Biochemist: Which surface of the target does this nanobody cover? The target is a Sigma-70 family RNA polymerase sigma factor from Staphylococcus, possibly just one domain.

Target sequence: MNYDKATLRKFILNYHSIQKNDEVSDNNDNLDDFFEINNQEETNLFDENNIEEVIFYNELENIVERVGTDKEYFIFILLTEGYSYKEIGDVFNVTAGRIGQMFNNLLEKLS

Starting nanobody: QVQLQESGGGLVQAGGSLRLSCAASGRTVRILNMGWYRQAPGKEREFVATILSAGPTYYADSVKGRFTISRDNAKNTVYLQMNSLKPEDTAVYYCAASRNVNIRLLGRVPSEYQYWGQGTQVTVSS

Predicted starting complex, target first:
Amino acid sequence: MNYDKATLRKFILNYHSIQKNDEVSDNNDNLDDFFEINNQEETNLFDENNIEEVIFYNELENIVERVGTDKEYFIFILLTEGYSYKEIGDVFNVTAGRIGQMFNNLLEKLS
Amino acid sequence: QVQLQESGGGLVQAGGSLRLSCAASGRTVRILNMGWYRQAPGKEREFVATILSAGPTYYADSVKGRFTISRDNAKNTVYLQMNSLKPEDTAVYYCAASRNVNIRLLGRVPSEYQYWGQGTQVTVSS
């Protein structure tokens, strides 16, 4: 991974906003999931304006799966879906600050 | 592209124990949120337990204290240990999995799961 931490942080924390815009311009994701059972990656490929971001997301997700702890992977997934540090912290009964520390540790592994 | 295969069901006397297994293939259980559901004849599919990829577990009130969900990453398998079984636990038990989770629902709703097993019958006799 040749990107710095700031670039990675910005991408991860803003990825959900990119997806929401494409979902509004496309069909309902639940209807697409209903029609195309077990075909999430093809649903994402229908988002023409974000193909480069989806490709980078998939590469990044694979790296996080390989180098991150179980909790770091979980945090990565939820941050890219737009959940706040506080919301994620509630799952683990820890503070938002602790989630931020764990996310920073993951970013150190990726940069 | 995850495939799930349940095993370990059978006939047991009330008060007995069973351990169900759900073997996954295609993806590691380490990154999957997994759960158990059950369905008795003529009833809706009922949430039993969930284990998030990061470790937290949740249980239906009717099984809390009696059932334990666990994960073995080396065997790529999730387990449901069922103790103090009652005739009311008689059902087909289904394993389910998804990479994503709505953290407000925490795997308690069947529509959250992308992948399902075929089910294994558990029958508890009095």

Structural biologist: A mostly helical face, where acidic side chains border aromatic and aliphatic ones. Every structure and outcome here is a computed prediction, not a measurement. Numbering runs sequentially along each chain, without an antibody scheme.

Biochemist: The binder's Ile103, in CDR3, rests against target Leu78, Tyr83, Glu87 and Val91. Is I103M a predicted upgrade over the start?

Structural biologist: No, it's a large downgrade. The variant has no reliable pose, so contacts can't explain why.

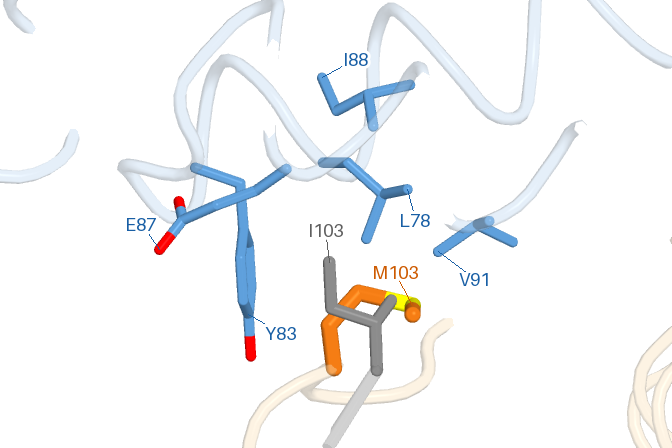
I103M beside target Leu78, Tyr83 and Val91, with the old side chain gray, the new one orange and target residues blue. In every panel, a dashed line is a polar contact in that particular model; the text follows the consensus of the predictions, so the two can differ.

Biochemist: The binder's Val29, in CDR1, makes no lasting target contact. If I introduce V29S, does predicted binding go down?

Structural biologist: No, it goes up, making this the best design so far. Ser29 hydrogen-bonds to target Glu65. Binder Arg30 trades a hydrogen bond to Glu65's backbone for one to target Asn62, and binder Leu32 meets target Tyr73 and Ile77, although binder Arg27 loses its salt bridges. A small polar residue may let the loop settle more favorably.

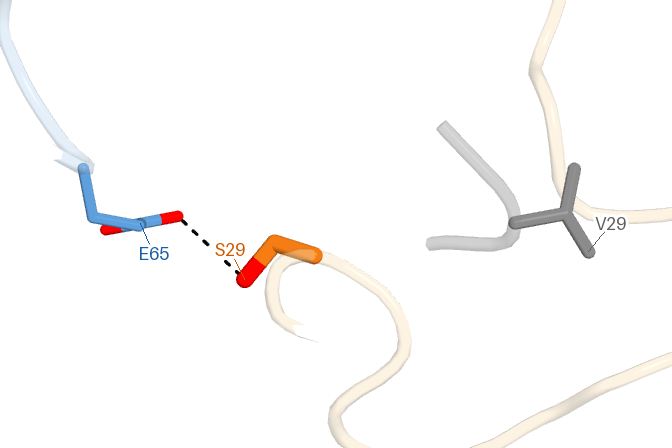
V29S with target Glu65, the old binder superimposed on the new pose.

Biochemist: In CDR2, Leu52 leans on target Phe74. True or false: L52V is predicted to bind less tightly than the best design so far.

Structural biologist: True, so leucine stays. Valine still touches Phe74, but its shorter side chain probably fits the ring less snugly.

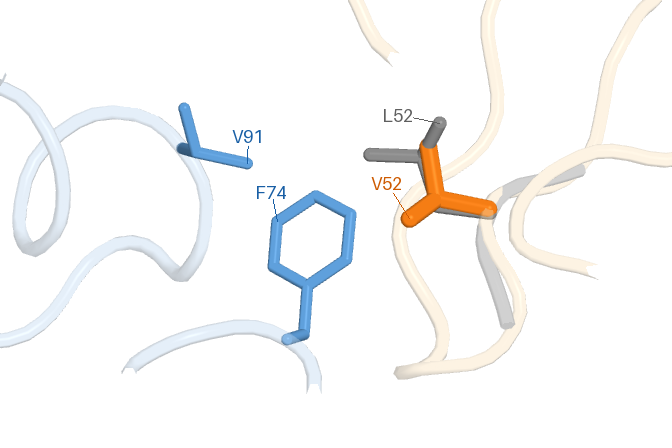
L52V with target Phe74 and Val91.

Biochemist: Back to binder Ile103, among target Leu78, Tyr83, Glu87 and Val91. Tell me whether I103L gains or loses predicted affinity.

Structural biologist: Neither; it's about unchanged, and isoleucine stays. Leucine keeps those partners, reaches target Ile88 and hydrogen-bonds through its backbone to Tyr83. However, binder Asn102 loses its hydrogen bond to Tyr83, and binder Arg104 its salt bridge to Glu87. Gains and losses may cancel.

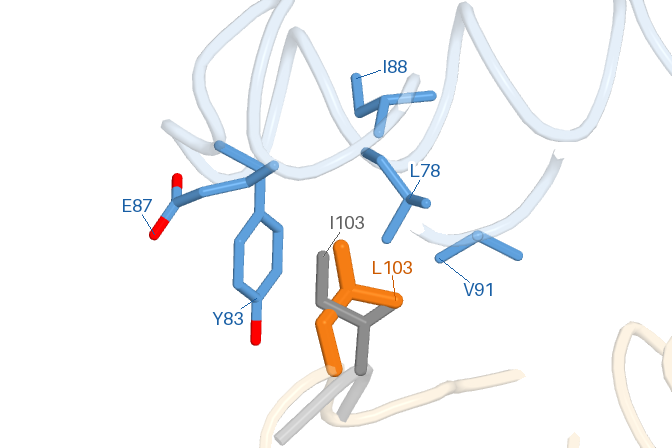
I103L with target Leu78, Tyr83, Glu87, Ile88 and Val91.

Biochemist: In that same cluster, is I103Y an upgrade?

Structural biologist: No, it's a large predicted downgrade. Tyrosine hydrogen-bonds to target Asp90 and Tyr83 but loses Leu78, while binder Leu32 leaves target Ile77. The ring seems to fit poorly where a branched aliphatic chain sits, despite the added hydrogen bonds.

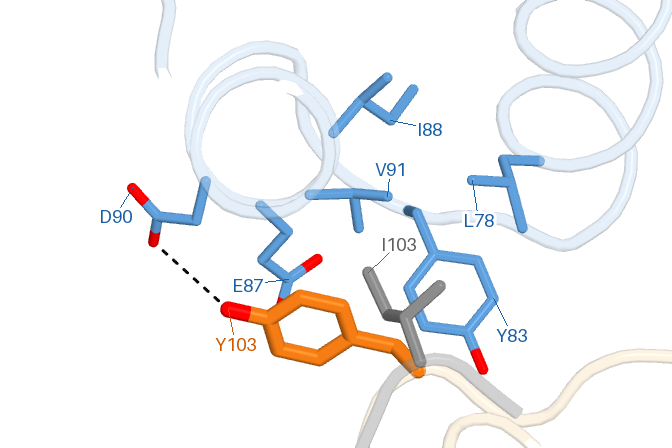
I103Y with target Leu78, Tyr83 and Asp90.

Biochemist: Ala54 in CDR2 touches target Lys71, Phe74 and Phe92. If I introduce A54P, does modelled binding go down?

Structural biologist: No, it rises, and A54P joins V29S in the best design so far. Proline keeps the same partners, and binder Arg30 gains packing against target Glu61. Proline restricts the backbone, so it may hold CDR2 in a shape that suits the aromatic patch.

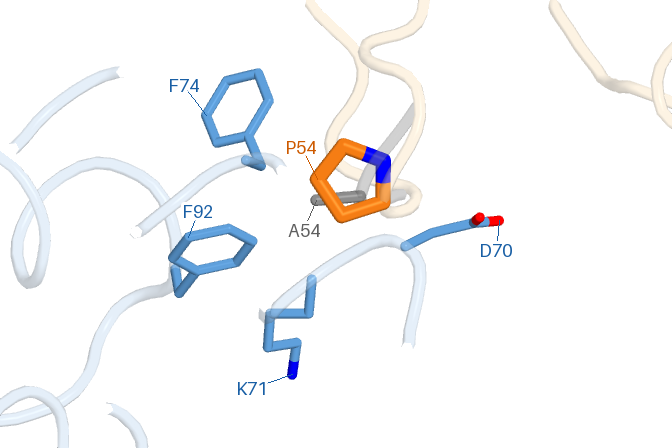
A54P with target Lys71, Phe74 and Phe92.

Biochemist: Arg104 in CDR3 lies against target Tyr83 and forms a salt bridge with Glu87. True or false: R104Q binds less tightly.

Structural biologist: False; predicted binding is roughly equal, and arginine is kept. Glutamine has no persistent contact, binder Arg30 loses a salt bridge to target Glu65, and binder Pro56 leaves target Val91. The Glu87 bridge apparently adds little, perhaps because water competes for the charges.

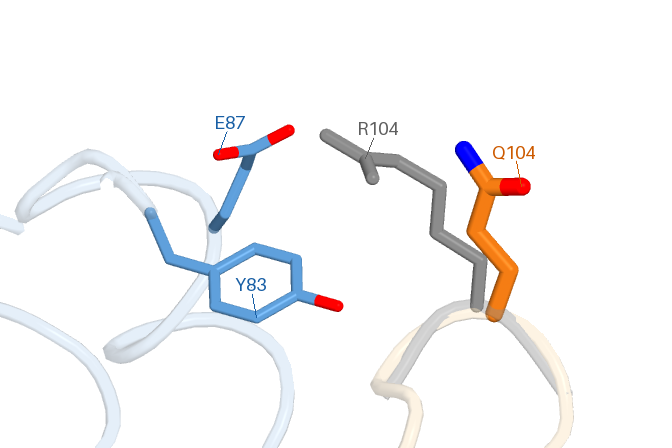
R104Q with target Tyr83 and Glu87.

Biochemist: Leu32 in CDR1 sits against target Tyr73 and Phe74. Tell me whether L32D gains or loses affinity.

Structural biologist: It loses a great deal in the prediction. Aspartate retains only Phe74. Placing a negative charge against aromatic rings, on an already acidic face, is probably costly.

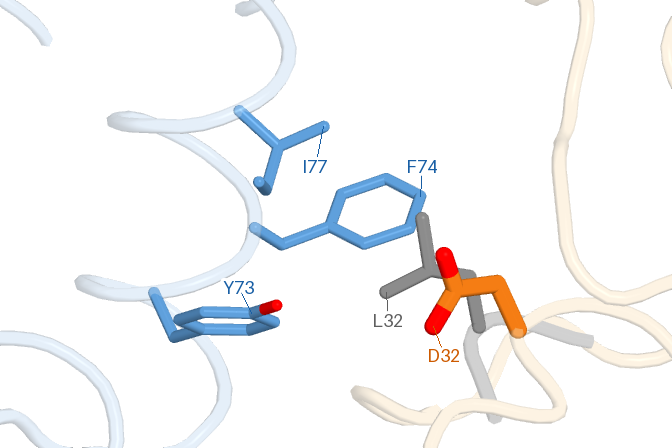
L32D with target Tyr73, Phe74 and Ile77.

Biochemist: Binder Ser29 now only grazes target Glu65. Is S29I an upgrade over the best design so far?

Structural biologist: No, it's a predicted downgrade. Isoleucine finds no stable partner, and binder Arg30 leaves target Glu61 and Asn62 for Asp70 and the Glu65 backbone. That resembles the start, with valine here, suggesting that branched hydrophobic residues favor a poorer loop arrangement.

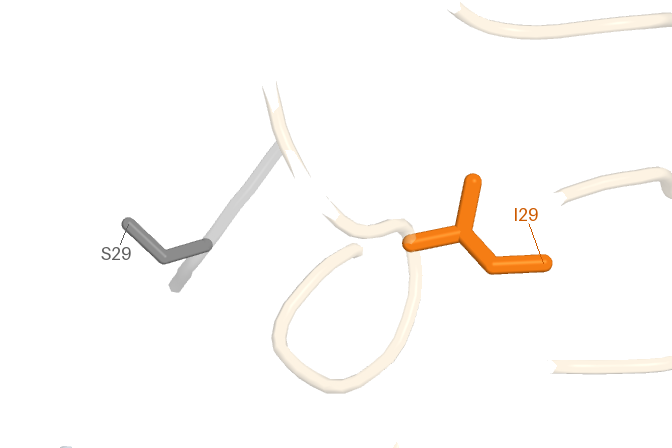
S29I, the old binder superimposed on the new pose, with no target residue near enough to draw.

Biochemist: Binder Ile103 still contacts target Leu78, Tyr83, Glu87 and Val91. If I introduce I103H, does binding go down?

Structural biologist: Yes, it's predicted to drop sharply. No trustworthy pose emerges, so I can only infer that a polar ring suits this largely hydrophobic spot poorly.

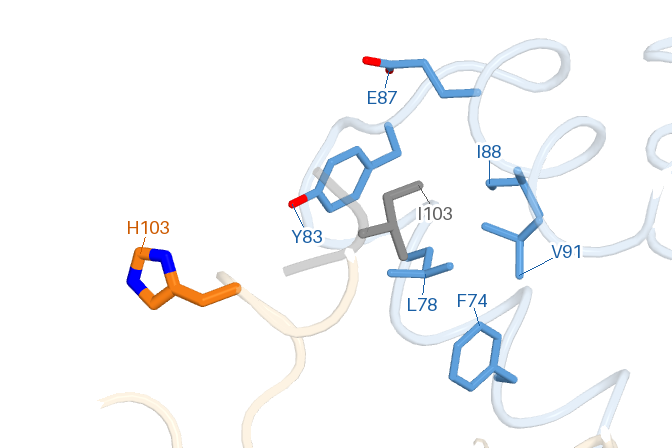
I103H overlaid on the earlier design's pose, with target Leu78, Tyr83, Ile88 and Val91.

Biochemist: Pro56 in CDR2 covers target Val91 and Phe92. True or false: P56G binds less tightly.

Structural biologist: True, far less tightly in the model. Glycine holds neither contact. Removing the ring likely costs both hydrophobic packing and loop stiffness.

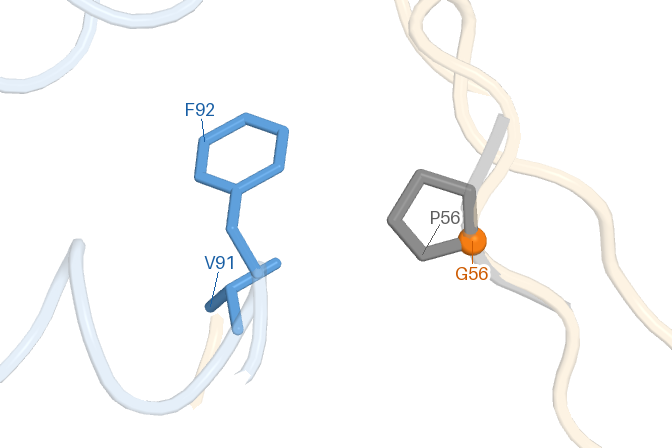
P56G with target Val91 and Phe92.

Biochemist: Arg30 in CDR1 forms salt bridges with target Glu61 and Glu65 and a hydrogen bond with Asn62. Does R30Y gain or lose affinity?

Structural biologist: It loses predicted affinity. Tyrosine touches both glutamates, keeps the Asn62 bond and reaches target Tyr73, but cannot form salt bridges. This acidic stretch probably prefers a positive charge.

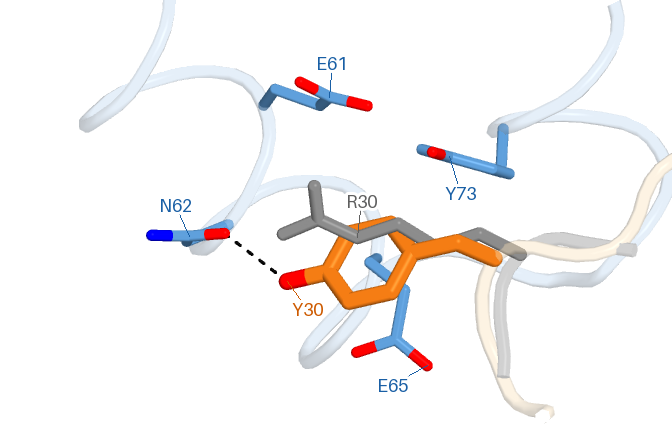
R30Y with target Glu61, Asn62, Glu65 and Tyr73.

Biochemist: Take binder Leu52 again, against target Phe74. Is L52W an upgrade?

Structural biologist: No, it's a large computed downgrade. Tryptophan keeps Phe74 and adds target Val91, so the contacts alone don't explain it. Since valine also falls short, leucine's size and shape may be what matters.

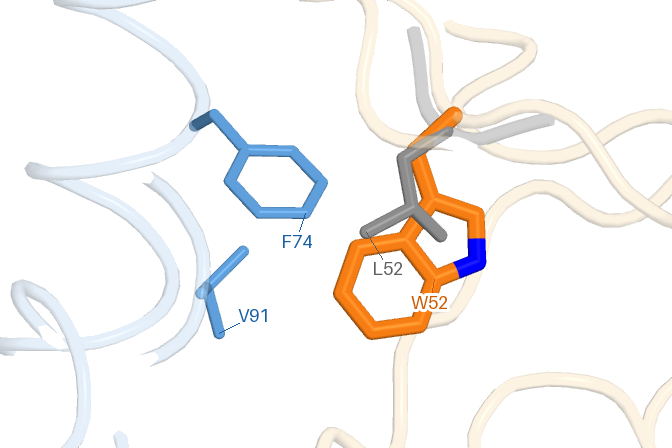
L52W with target Phe74 and Val91.

Biochemist: Ser53 in CDR2 just brushes target Asp70 and Phe74. If I introduce S53M, does binding go down?

Structural biologist: No, it's predicted to go up, and this replacement is carried forward. Methionine lies against target Asp70, Tyr73 and Phe74, and binder Pro54 now reaches Asp70 too. The longer, flexible nonpolar chain probably fills space that serine leaves empty.

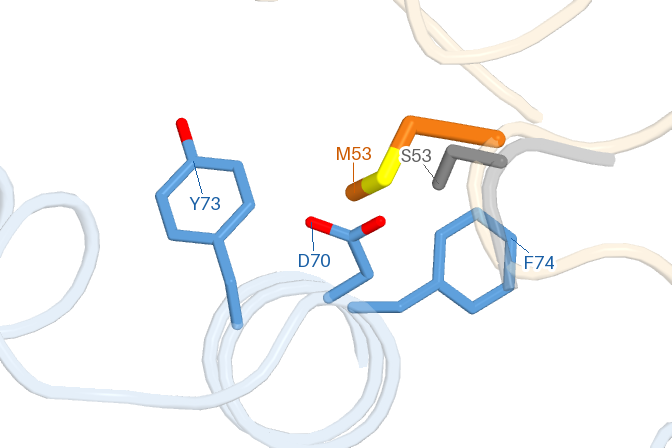
S53M with target Asp70, Tyr73 and Phe74.

Biochemist: Asn102 in CDR3 hydrogen-bonds to target Tyr83. True or false: N102I binds less tightly than the best design so far.

Structural biologist: True, as modelled. Isoleucine only skims Tyr83, binder Arg104 loses its contacts, and binder Pro56 leaves target Val91. Since the R104Q trial tolerates similar losses, the missing hydrogen bond is the likelier cause.

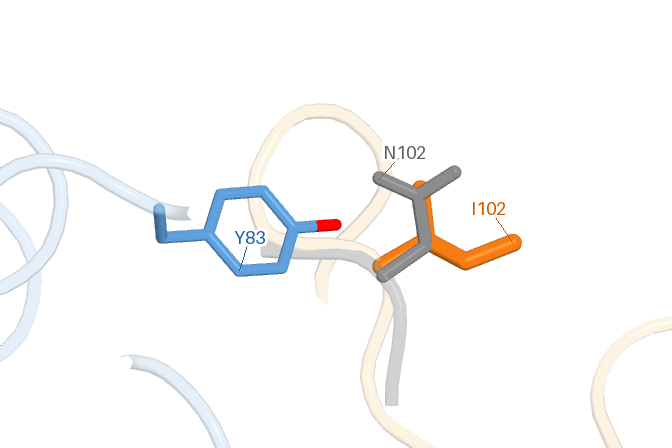
N102I with target Tyr83.

Biochemist: Binder Met53 spans target Asp70, Tyr73 and Phe74. Tell me whether M53Y gains or loses affinity.

Structural biologist: It's expected to lose affinity. Tyrosine keeps those partners and hydrogen-bonds to Asp70, but binder Leu32 loses target Tyr73. The rigid ring may crowd its neighbors.

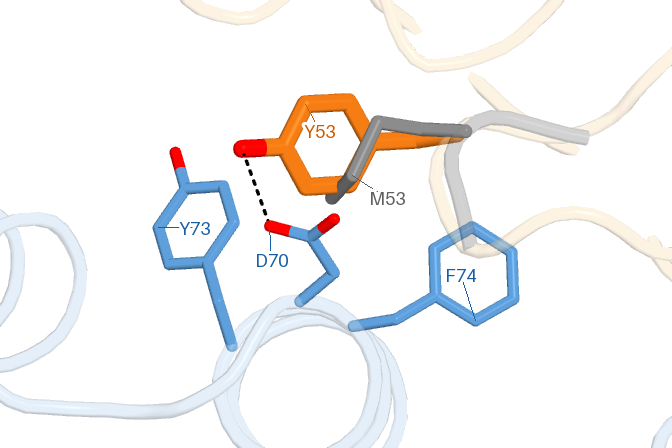
M53Y with target Asp70, Tyr73 and Phe74.

Biochemist: Starting from the same methionine and its contacts, is M53K an upgrade?

Structural biologist: No, it's a predicted downgrade. Lysine touches only target Asp70, which loses its salt bridge with Lys75 of the binder's framework. Covering the aromatic rings seems to matter more here than offering an opposite charge.

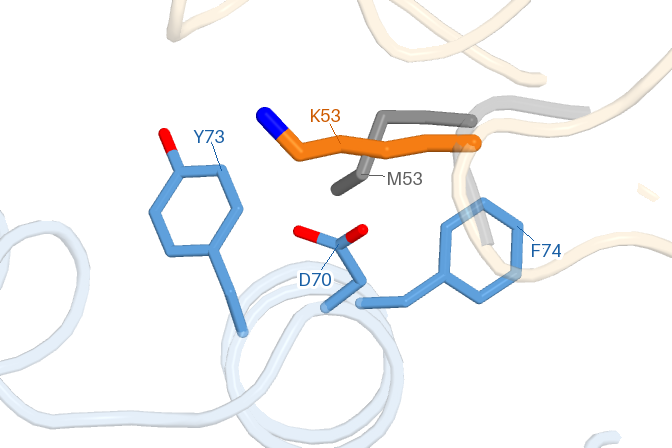
M53K with target Asp70, Tyr73 and Phe74.

Biochemist: Which design is best overall?

Structural biologist: The one carrying V29S, S53M and A54P, which is predicted to bind far better than the start.

Its sequence: QVQLQESGGGLVQAGGSLRLSCAASGRTSRILNMGWYRQAPGKEREFVATILMPGPTYYADSVKGRFTISRDNAKNTVYLQMNSLKPEDTAVYYCAASRNVNIRLLGRVPSEYQYWGQGTQVTVSS

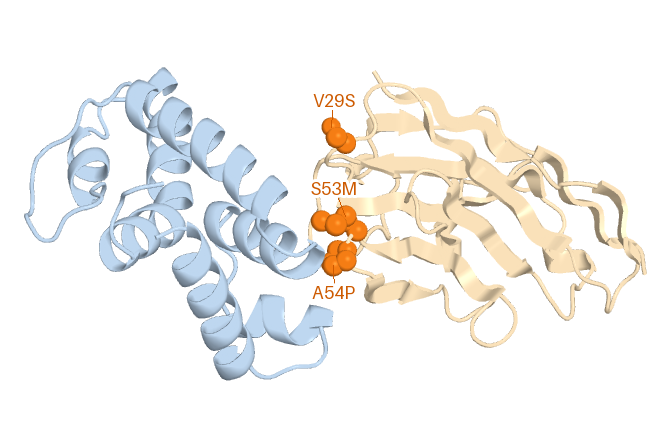
The whole final complex, target pale blue and binder pale orange, with side chains that differ from the start as orange spheres.

Biochemist: So what does this target want from a binder?

Structural biologist: The predictions favor well-fitted nonpolar side chains over target Tyr73, Phe74, Val91 and Phe92, supplied by binder Leu32, Leu52, Met53, Pro54 and Pro56. At binder position 103, they favor isoleucine or leucine against target Leu78 and Tyr83. Around that core, they prefer binder Arg30 facing the target's glutamates, a small polar Ser29 beside it, and Asn102 hydrogen-bonding to target Tyr83. The binder's Arg104 appears less important.

On the binder, they disfavor aspartate at 32, lysine or tyrosine at 53, valine or tryptophan at 52, glycine at 56, branched hydrophobic residues at 29 and 102, and methionine or aromatic rings at 103. Extra contacts alone are no guarantee; the side chain apparently has to suit the shape and chemistry of its site.